# Editing a nanobody against a Vagococcus PTS EIIB domain

The target was a PTS EIIB type-3 domain-containing protein from Vagococcus.

Target sequence: MKKAILIYGPTPILFGIGNNKKLVKAVQTKINEEGLHWEFDFDSTESDPEAILKQGNALIVVLPTLELTFDKSLLPQDQLLQLSSLEYHQNDISRIIAFMKKN

Starting nanobody, numbered sequentially along the chain: QVKLEESGGGSVQTGGSLRLTCAASGRTFIILDMGWFRQAPGKEREFVSGIDWDVGIPGYADSVKGRFTISRDNAKNTVDLQMNSLKPEDTAIYYCAAQVVVRRGGRLVLENYWGQGTQVTVSS

Co-folded model of the target and the binder:
């Protein structure tokens, strides 16, 4: 069972909280529908790159609001997926699912 | 670093309309999201409406859908909230809020900013 997490940041999210839950649920539903051997959930580390690395996550998905402020330099670059604003607002999970099918 | 200034509040009768404006100003910053919260006497502050700065997708609380319209002007760094069909339960202090990237020393950080609020009063 491989783990993937959504990085939504330590700073309180004022807008789009429902979109975060919608995104996570859509991925979980698709995982179950296709029988993928993955788990997907919210980050529990308060966006700490060292803690994220120690968890052994196979995919790290980053919200568009954090593109400029989340420090990706300590993480495996081939396991990072930076969502665009358009993907996020349209609930477009296709790149996440494609990654899970390939890996 | 960033200042948010609201305008357009006031008093109207039930069924009336008001338009709120919020302007963001300050030194070097990037707006990510901007919008409105409100707080009625004795209640917690609640989300009203917000808009994504990149693609301009609006969001609304269920209590205001169909009555309120949010829009943004990238050139002026403003958001407007057009409030139609106002009800006494819309009476509150309306606060502008923004999620913004600013430079703090040598790094970029995400910060939340709030305006001082503008009163909206809807009489029966």
């Amino acid at each position: 069972m491989k783990k993937a997490i959504l990085i939504y940041g330590p700073t309180p999210i004022l807008f789009g909280i429902g979109n975060n839950k919608k995104l996570v649920k859509a991925v979980q539903t698709k995982i179950n529908e296709e029988g993928l051997h993955w788990e997907f959930d919210f980050d529990s580390t308060e966006s700490d790159p060292e803690a994220i690395l120690k968890q052994g996550n196979a995919l790290i998905v980053v919200l568009p609001t954090l593109e400029l402020t989340f420090d990706k330099s300590l993480l495996p670059q081939d396991q990072l997926l930076q969502l665009s604003s358009l993907e996020y607002h349209q609930n477009d999970i296709s790149r996440i699912i494609a990654f899970m099918k390939k890996n | 670093q960033v200042k948010l200034e609201e305008s357009g509040g006031g008093s109207v009768q039930t069924g009336g309309s008001l338009r709120l404006t919020c302007a963001a100003s300050g030194r070097t910053f990037i707006i990510l999201d901007m919008g409105w919260f409100r707080q009625a006497p004795g209640k917690e502050r609640e989300f009203v409406s917000g808009i994504d700065w990149d693609v301009g997708i609006p969001g609304y609380a269920d209590s205001v859908k169909g009555r309120f319209t949010i829009s943004r002007d990238n050139a002026k760094n403003t958001v407007d909230l057009q409030m139609n069909s106002l009800k006494p339960e819309d009476t509150a202090i309306y606060y502008c809020a923004a999620q913004v990237v600013v430079r703090r020393g040598g790094r970029l950080v995400l910060e939340n900013y709030w305006g001082q609020g503008t009163q909206v009063t809807v009489s029966s």

All structures and binding outcomes here are computed predictions, and none was measured in an experiment.

## D to R at position 54

In the binder's CDR2, D54 lay against target S85 and formed a hydrogen bond with it. Changing it to R gave a predicted gain, and this variant became the running best.

R54 formed a salt bridge with target E67, while binder Q99 gained a hydrogen bond to the backbone of target P12. A long, positive side chain probably suited the neighbourhood of E67 better than a short, negative one.

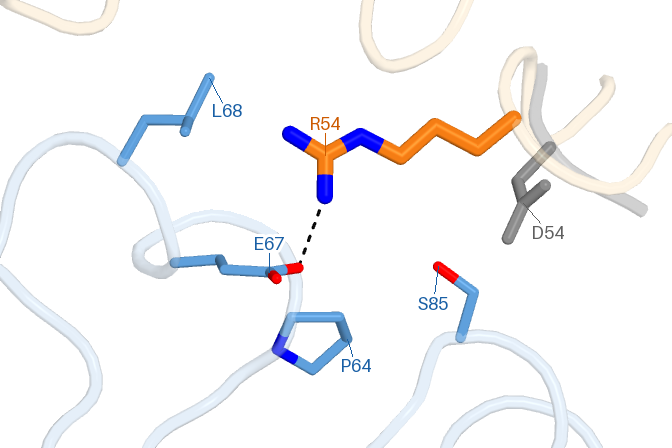
D to R at position 54 with target P64, E67, L68 and S85; in all close-ups the old side chain is gray, the new one orange and the target's residues blue. These views use one predicted model apiece and draw its polar contacts as dashes; the text counts only contacts that most of the models share.

## D to V at position 52

Binder D52, also in CDR2, rested on target H89 and was hydrogen-bonded to it. The variant with V here scored far below the running best.

No reliable bound arrangement emerged. The side chain of V cannot form hydrogen bonds, so losing the polar link to H89 was a plausible cause.

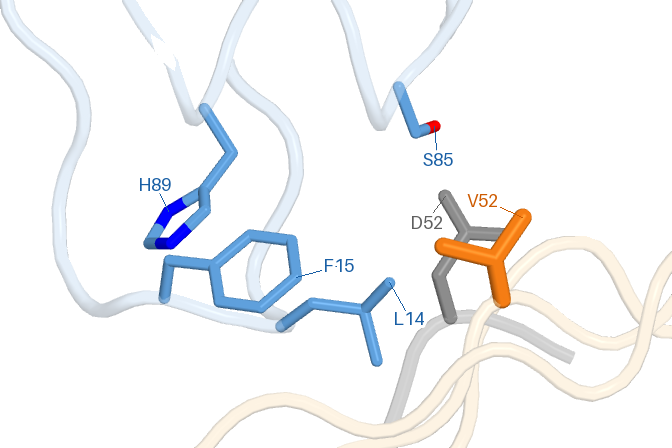
D to V at position 52, with target L14, F15, S85 and H89.

## R to Y at position 54

This edit put Y in place of binder R54, the salt-bridge partner of target E67. A large predicted loss followed.

The nanobody's position on the target became uncertain. Y has a polar tip, but it lacks the charge and flexibility that had probably let R engage E67.

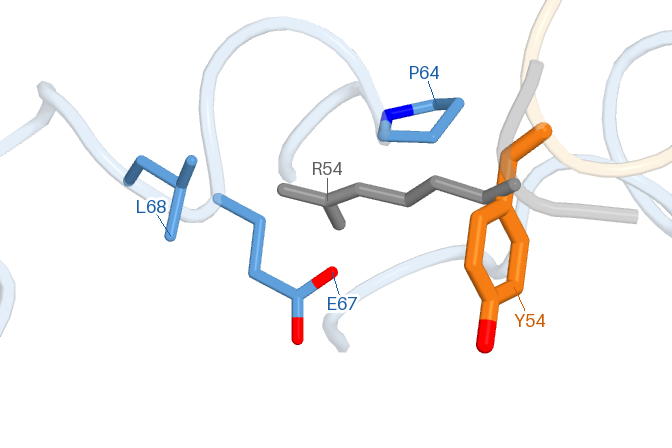
R to Y at position 54, with target P64, E67 and L68.

## D to S at position 52

Binder D52, with its hydrogen bond to target H89, was exchanged for the smaller S. This variant scored below the running best.

Its binding geometry was unresolved. A hydroxyl can form hydrogen bonds, but it apparently could not stand in for the longer, charged side chain of D.

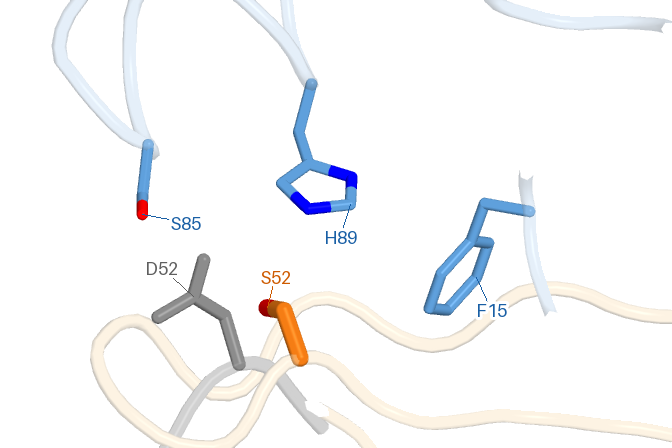
D to S at position 52, with target F15, S85 and H89.

## D to G at position 52

Changing binder D52 to G removed the side chain that met target H89. The result was a large predicted loss.

The complex could not be modelled with confidence. G offered H89 no side-chain partner and may also have loosened CDR2.

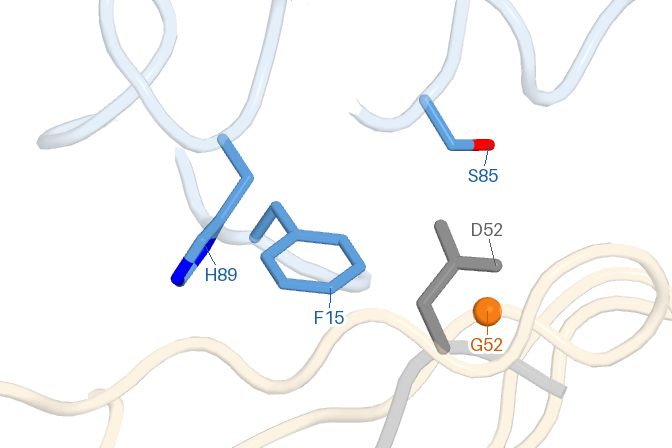
D to G at position 52, with target F15, S85 and H89.

## L to F at position 110

In CDR3, binder L110 nestled against target T11. With F in its place, the variant fell far below the running best.

No dependable placement was found. Both residues are hydrophobic, so the broad, rigid ring may simply have been the wrong shape for this site.

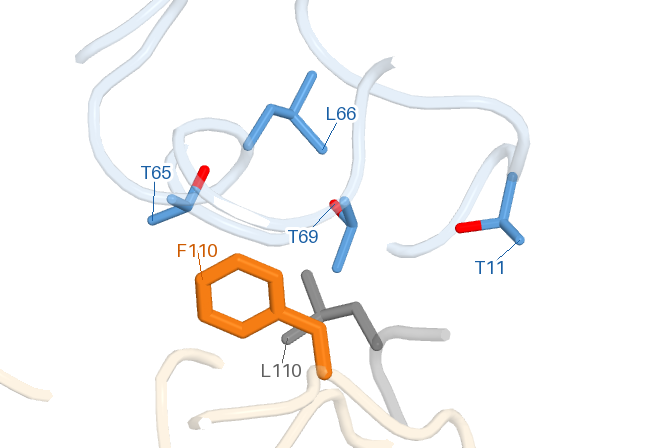
L to F at position 110, with target T11, T65, L66 and T69.

## L to A at position 108

Binder L108, in CDR3, only grazed the target's loop residues L68 and T69. Shortening it to A brought a predicted loss.

The bound orientation became unclear. Such light contact hardly explained this, although L108 may also have supported the shape of CDR3.

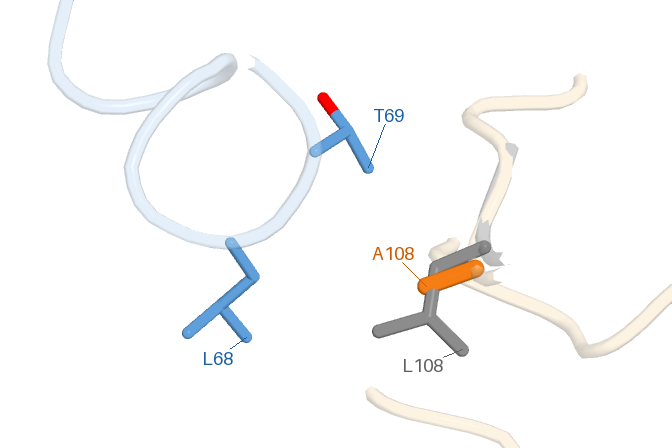
L to A at position 108, with target L68 and T69.

## L to P at position 110

Here P replaced binder L110, which lay against target T11. The variant scored below the running best.

It had no well-defined position on the target. P restricts the backbone, has no amide hydrogen and reaches less far than L, any of which could have disturbed the fit.

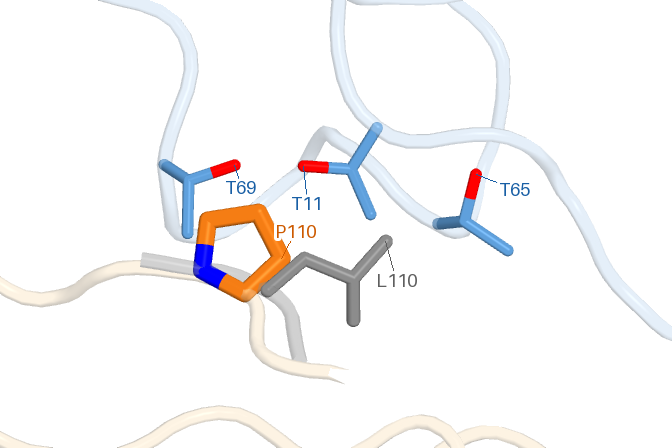
L to P at position 110, with target T11, T65 and T69.

## I to L at position 30

In CDR1, binder I30 made only faint contact with target L68. The edit to L produced a predicted gain and was carried forward, so the running best now held L30 and R54.

L30 touched L68 just as lightly, leaving the gain unexplained by contacts. Moving the side chain's branch away from the backbone may have helped CDR1 settle.

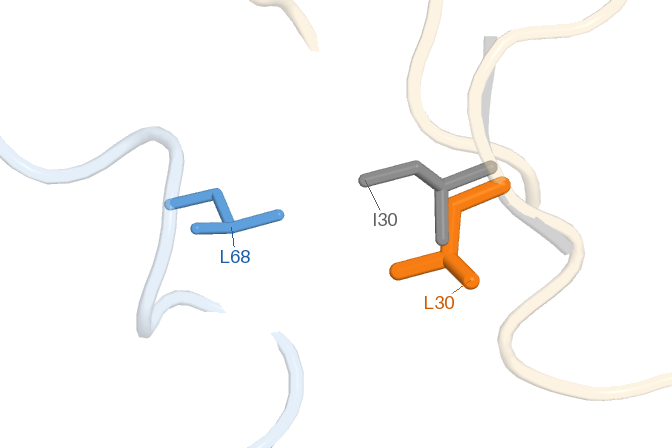
I to L at position 30, with target L68.

## L to I at position 110

In the new running best, binder L110 both leaned on target T11 and bonded to it through a backbone hydrogen bond. Substituting I caused a large predicted loss.

No convincing complex emerged. I matches L in size and hydrophobicity but branches closer to the backbone. Together with F and P, this suggested that the site depended on the particular shape of L.

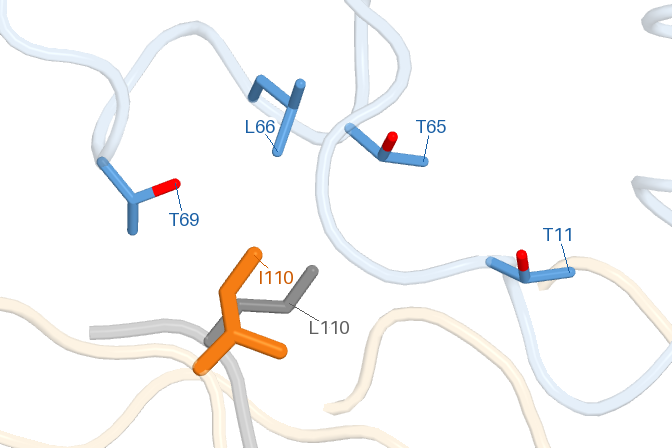
L to I at position 110, with target T11, T65, L66 and T69.

## D to G at position 52, with L30 present

Binder D52 now formed hydrogen bonds with both target S85 and H89, and still rested on H89. Changed to G in this background, it gave a variant that scored far below the running best.

Once more the binding mode was uncertain. L30 evidently did not make up for the missing side chain.

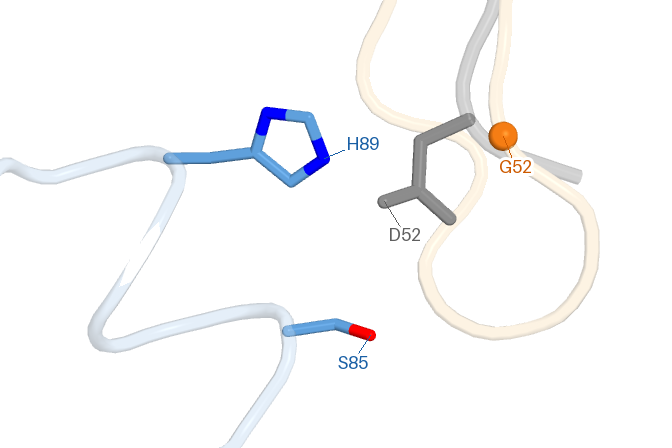
D to G at position 52, with target S85 and H89.

## D to Y at position 33

Binder D33, in CDR1, sat against the ring of target F15. The variant with Y scored above the running best and took its place.

Y33 kept the F15 contact, extended to target T65 and H89, and formed a hydrogen bond with H89. Elsewhere, binder F29 settled against target L68, while binder D52 lost its bond to S85. An aromatic ring was probably a better neighbour for hydrophobic F15 than a carboxylate, and it covered more surface.

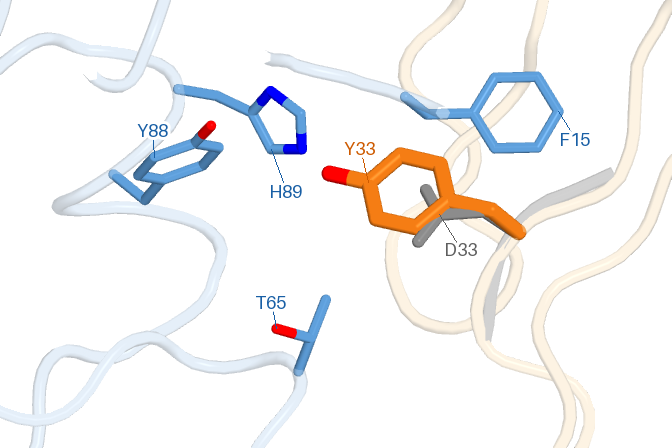
D to Y at position 33, with target F15, T65, Y88 and H89.

## R to F at position 54

By this stage, binder R54 had hydrogen bonds to target S85 and the backbone of P64, as well as its salt bridge with E67. Replacing it with F led to a large predicted loss.

F54 held no consistent contact with the target. Binder F29 also left L68, and binder Q99 lost a hydrogen bond to the backbone of F15. As with Y, a ring seemed a poor substitute for a flexible, charged hydrogen-bond donor.

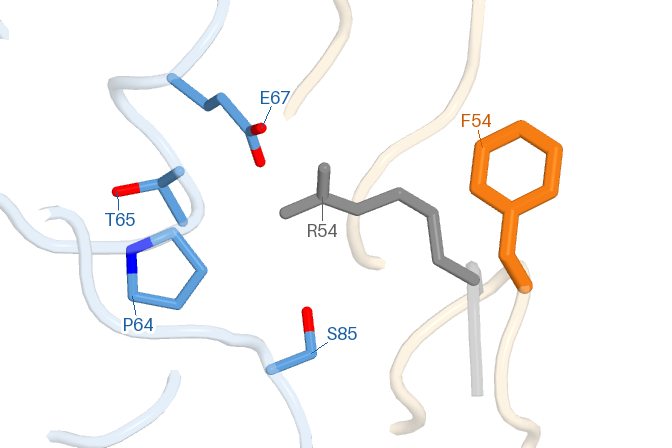
R to F at position 54, with target P64, T65, E67 and S85.

## D to N at position 52

This edit turned binder D52, still touching and hydrogen-bonded to target H89, into its uncharged counterpart N. It scored far below the running best.

The nanobody could not be placed reliably. Since N keeps nearly the same shape, this result, alongside V, S and G, pointed to the carboxylate itself. Its charge or its two acceptor oxygens may have been what suited H89.

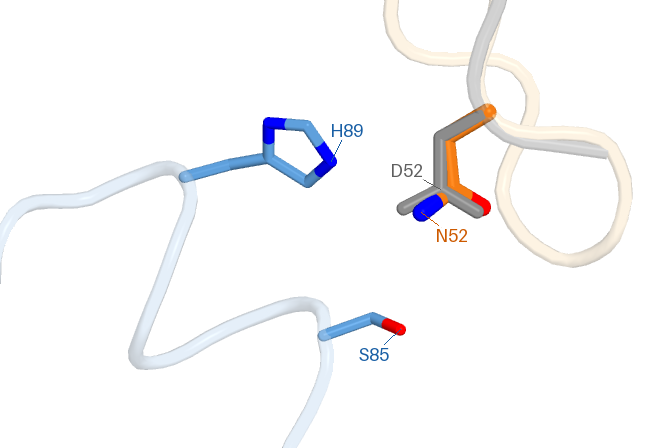
D to N at position 52, laid onto the earlier design's pose, with target S85 and H89.

## V to S at position 109

Binder V109, in CDR3, brushed target T69. With S there, the variant scored about level with the running best, which stayed unchanged.

S109 made the same marginal contact. This side chain probably contributed little to the interface, whether hydrophobic or polar.

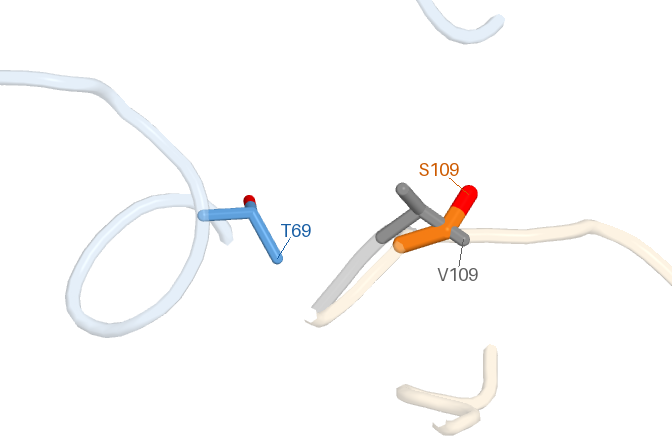
V to S at position 109, with target T69.

## L to G at position 110

Binder L110, which still met target T11 through packing and a backbone hydrogen bond, was reduced to G. The outcome was a predicted loss.

G110 lost both T11 contacts and only skimmed T69. Binder D52 regained its bond to S85, but binder F29 left L68 and binder Q99 lost its bond to the F15 backbone. Removing the side chain cost less than F or I had, suggesting that a gap was easier to tolerate than ill-fitting bulk.

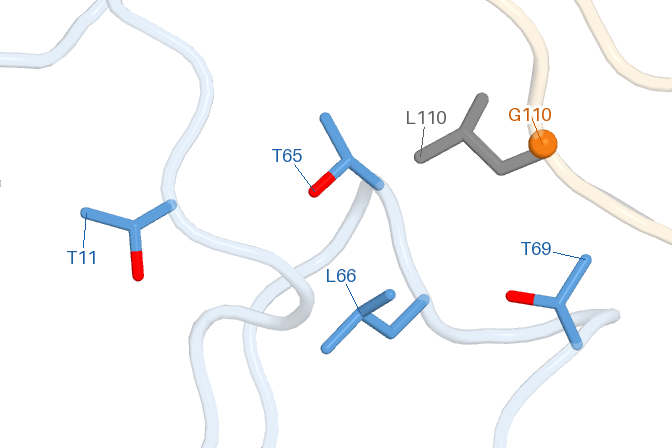
L to G at position 110, with target T11, T65, L66 and T69.

## G to E at position 50

In CDR2, binder G50 had only a glancing contact with target F15. Introducing E gave a large predicted gain, and the variant became the running best.

E50 lay along F15 and formed a hydrogen bond with the backbone of target G16. Its methylene groups probably filled space beside the ring while its carboxylate accepted the bond. The gain came despite lost contacts: binder Y33's hydrogen bond to H89, binder F47's packing against F15, and binder V55's against S85.

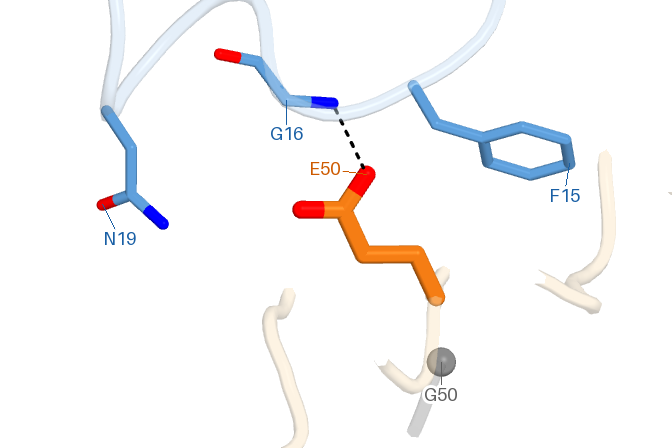
G to E at position 50, with target F15, G16 and N19.

## A to L at position 97

Binder A97, at the base of CDR3, was tucked against target F15. Enlarged to L, it gave a variant that scored below the running best.

L97 reached both target L14 and F15, and binder V55 returned to S85. However, binder F37 lost contact with F15, and binder N112 lost its hydrogen bond to the P12 backbone. The extra bulk probably crowded an already well-filled site.

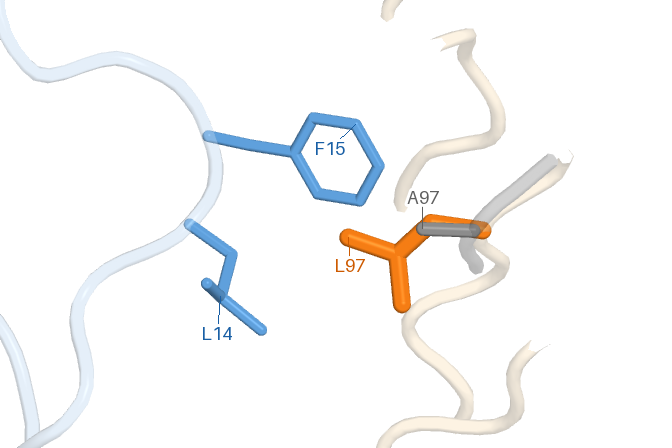
A to L at position 97, with target L14 and F15.

## V to R at position 55

Binder V55, in CDR2, lay at the fringe of target S85 and H89. The edit to R brought a large predicted loss.

R55 pressed against S85, but neighbouring binder R54 lost its hydrogen bond to the P64 backbone. A second long, positive side chain may have displaced the first.

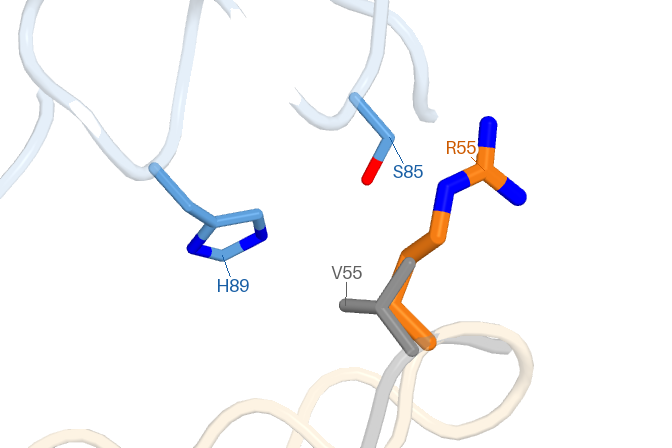
V to R at position 55, with target S85 and H89.

## What the predictions favor

The best design overall scored far above the start and had a confidently modelled interface. It carried four edits: I to L at position 30, D to Y at position 33, G to E at position 50 and D to R at position 54.

Final sequence: QVKLEESGGGSVQTGGSLRLTCAASGRTFLILYMGWFRQAPGKEREFVSEIDWRVGIPGYADSVKGRFTISRDNAKNTVDLQMNSLKPEDTAIYYCAAQVVVRRGGRLVLENYWGQGTQVTVSS

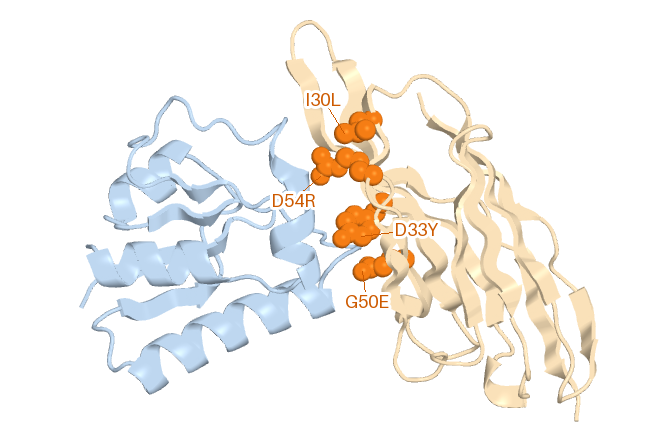
The whole final complex, with the target pale blue, the binder pale orange and the side chains that differ from the start as orange spheres.

The target's L14–F15 loop was central to the modelled interface. Binder Y33, F37, E50, A97 and Q99 surrounded F15, while F37, N112 and W114 met L14. The predictions favored an aromatic residue at 33 and a small one at 97, with E50 and N112 bonding to the target backbone at G16 and P12.

Along the target's helices, they favored D at binder position 52, joined by I57 against H89, and R at 54. In the final model R54 bonded to the P64 backbone without the earlier E67 salt bridge, so its value may have extended beyond charge pairing.

Around target T65 to T69, the contacts came largely from hydrophobic side chains: binder F29, L32, V101, L108 and L110, the last now lying against L66 and T69. L was also preferred at 30, while 109 tolerated either V or S.

The predictions argued against giving up the carboxylate at 52, placing a ring at 54 or R at 55, enlarging A97, trimming L108, or replacing L110, even with its isomer I.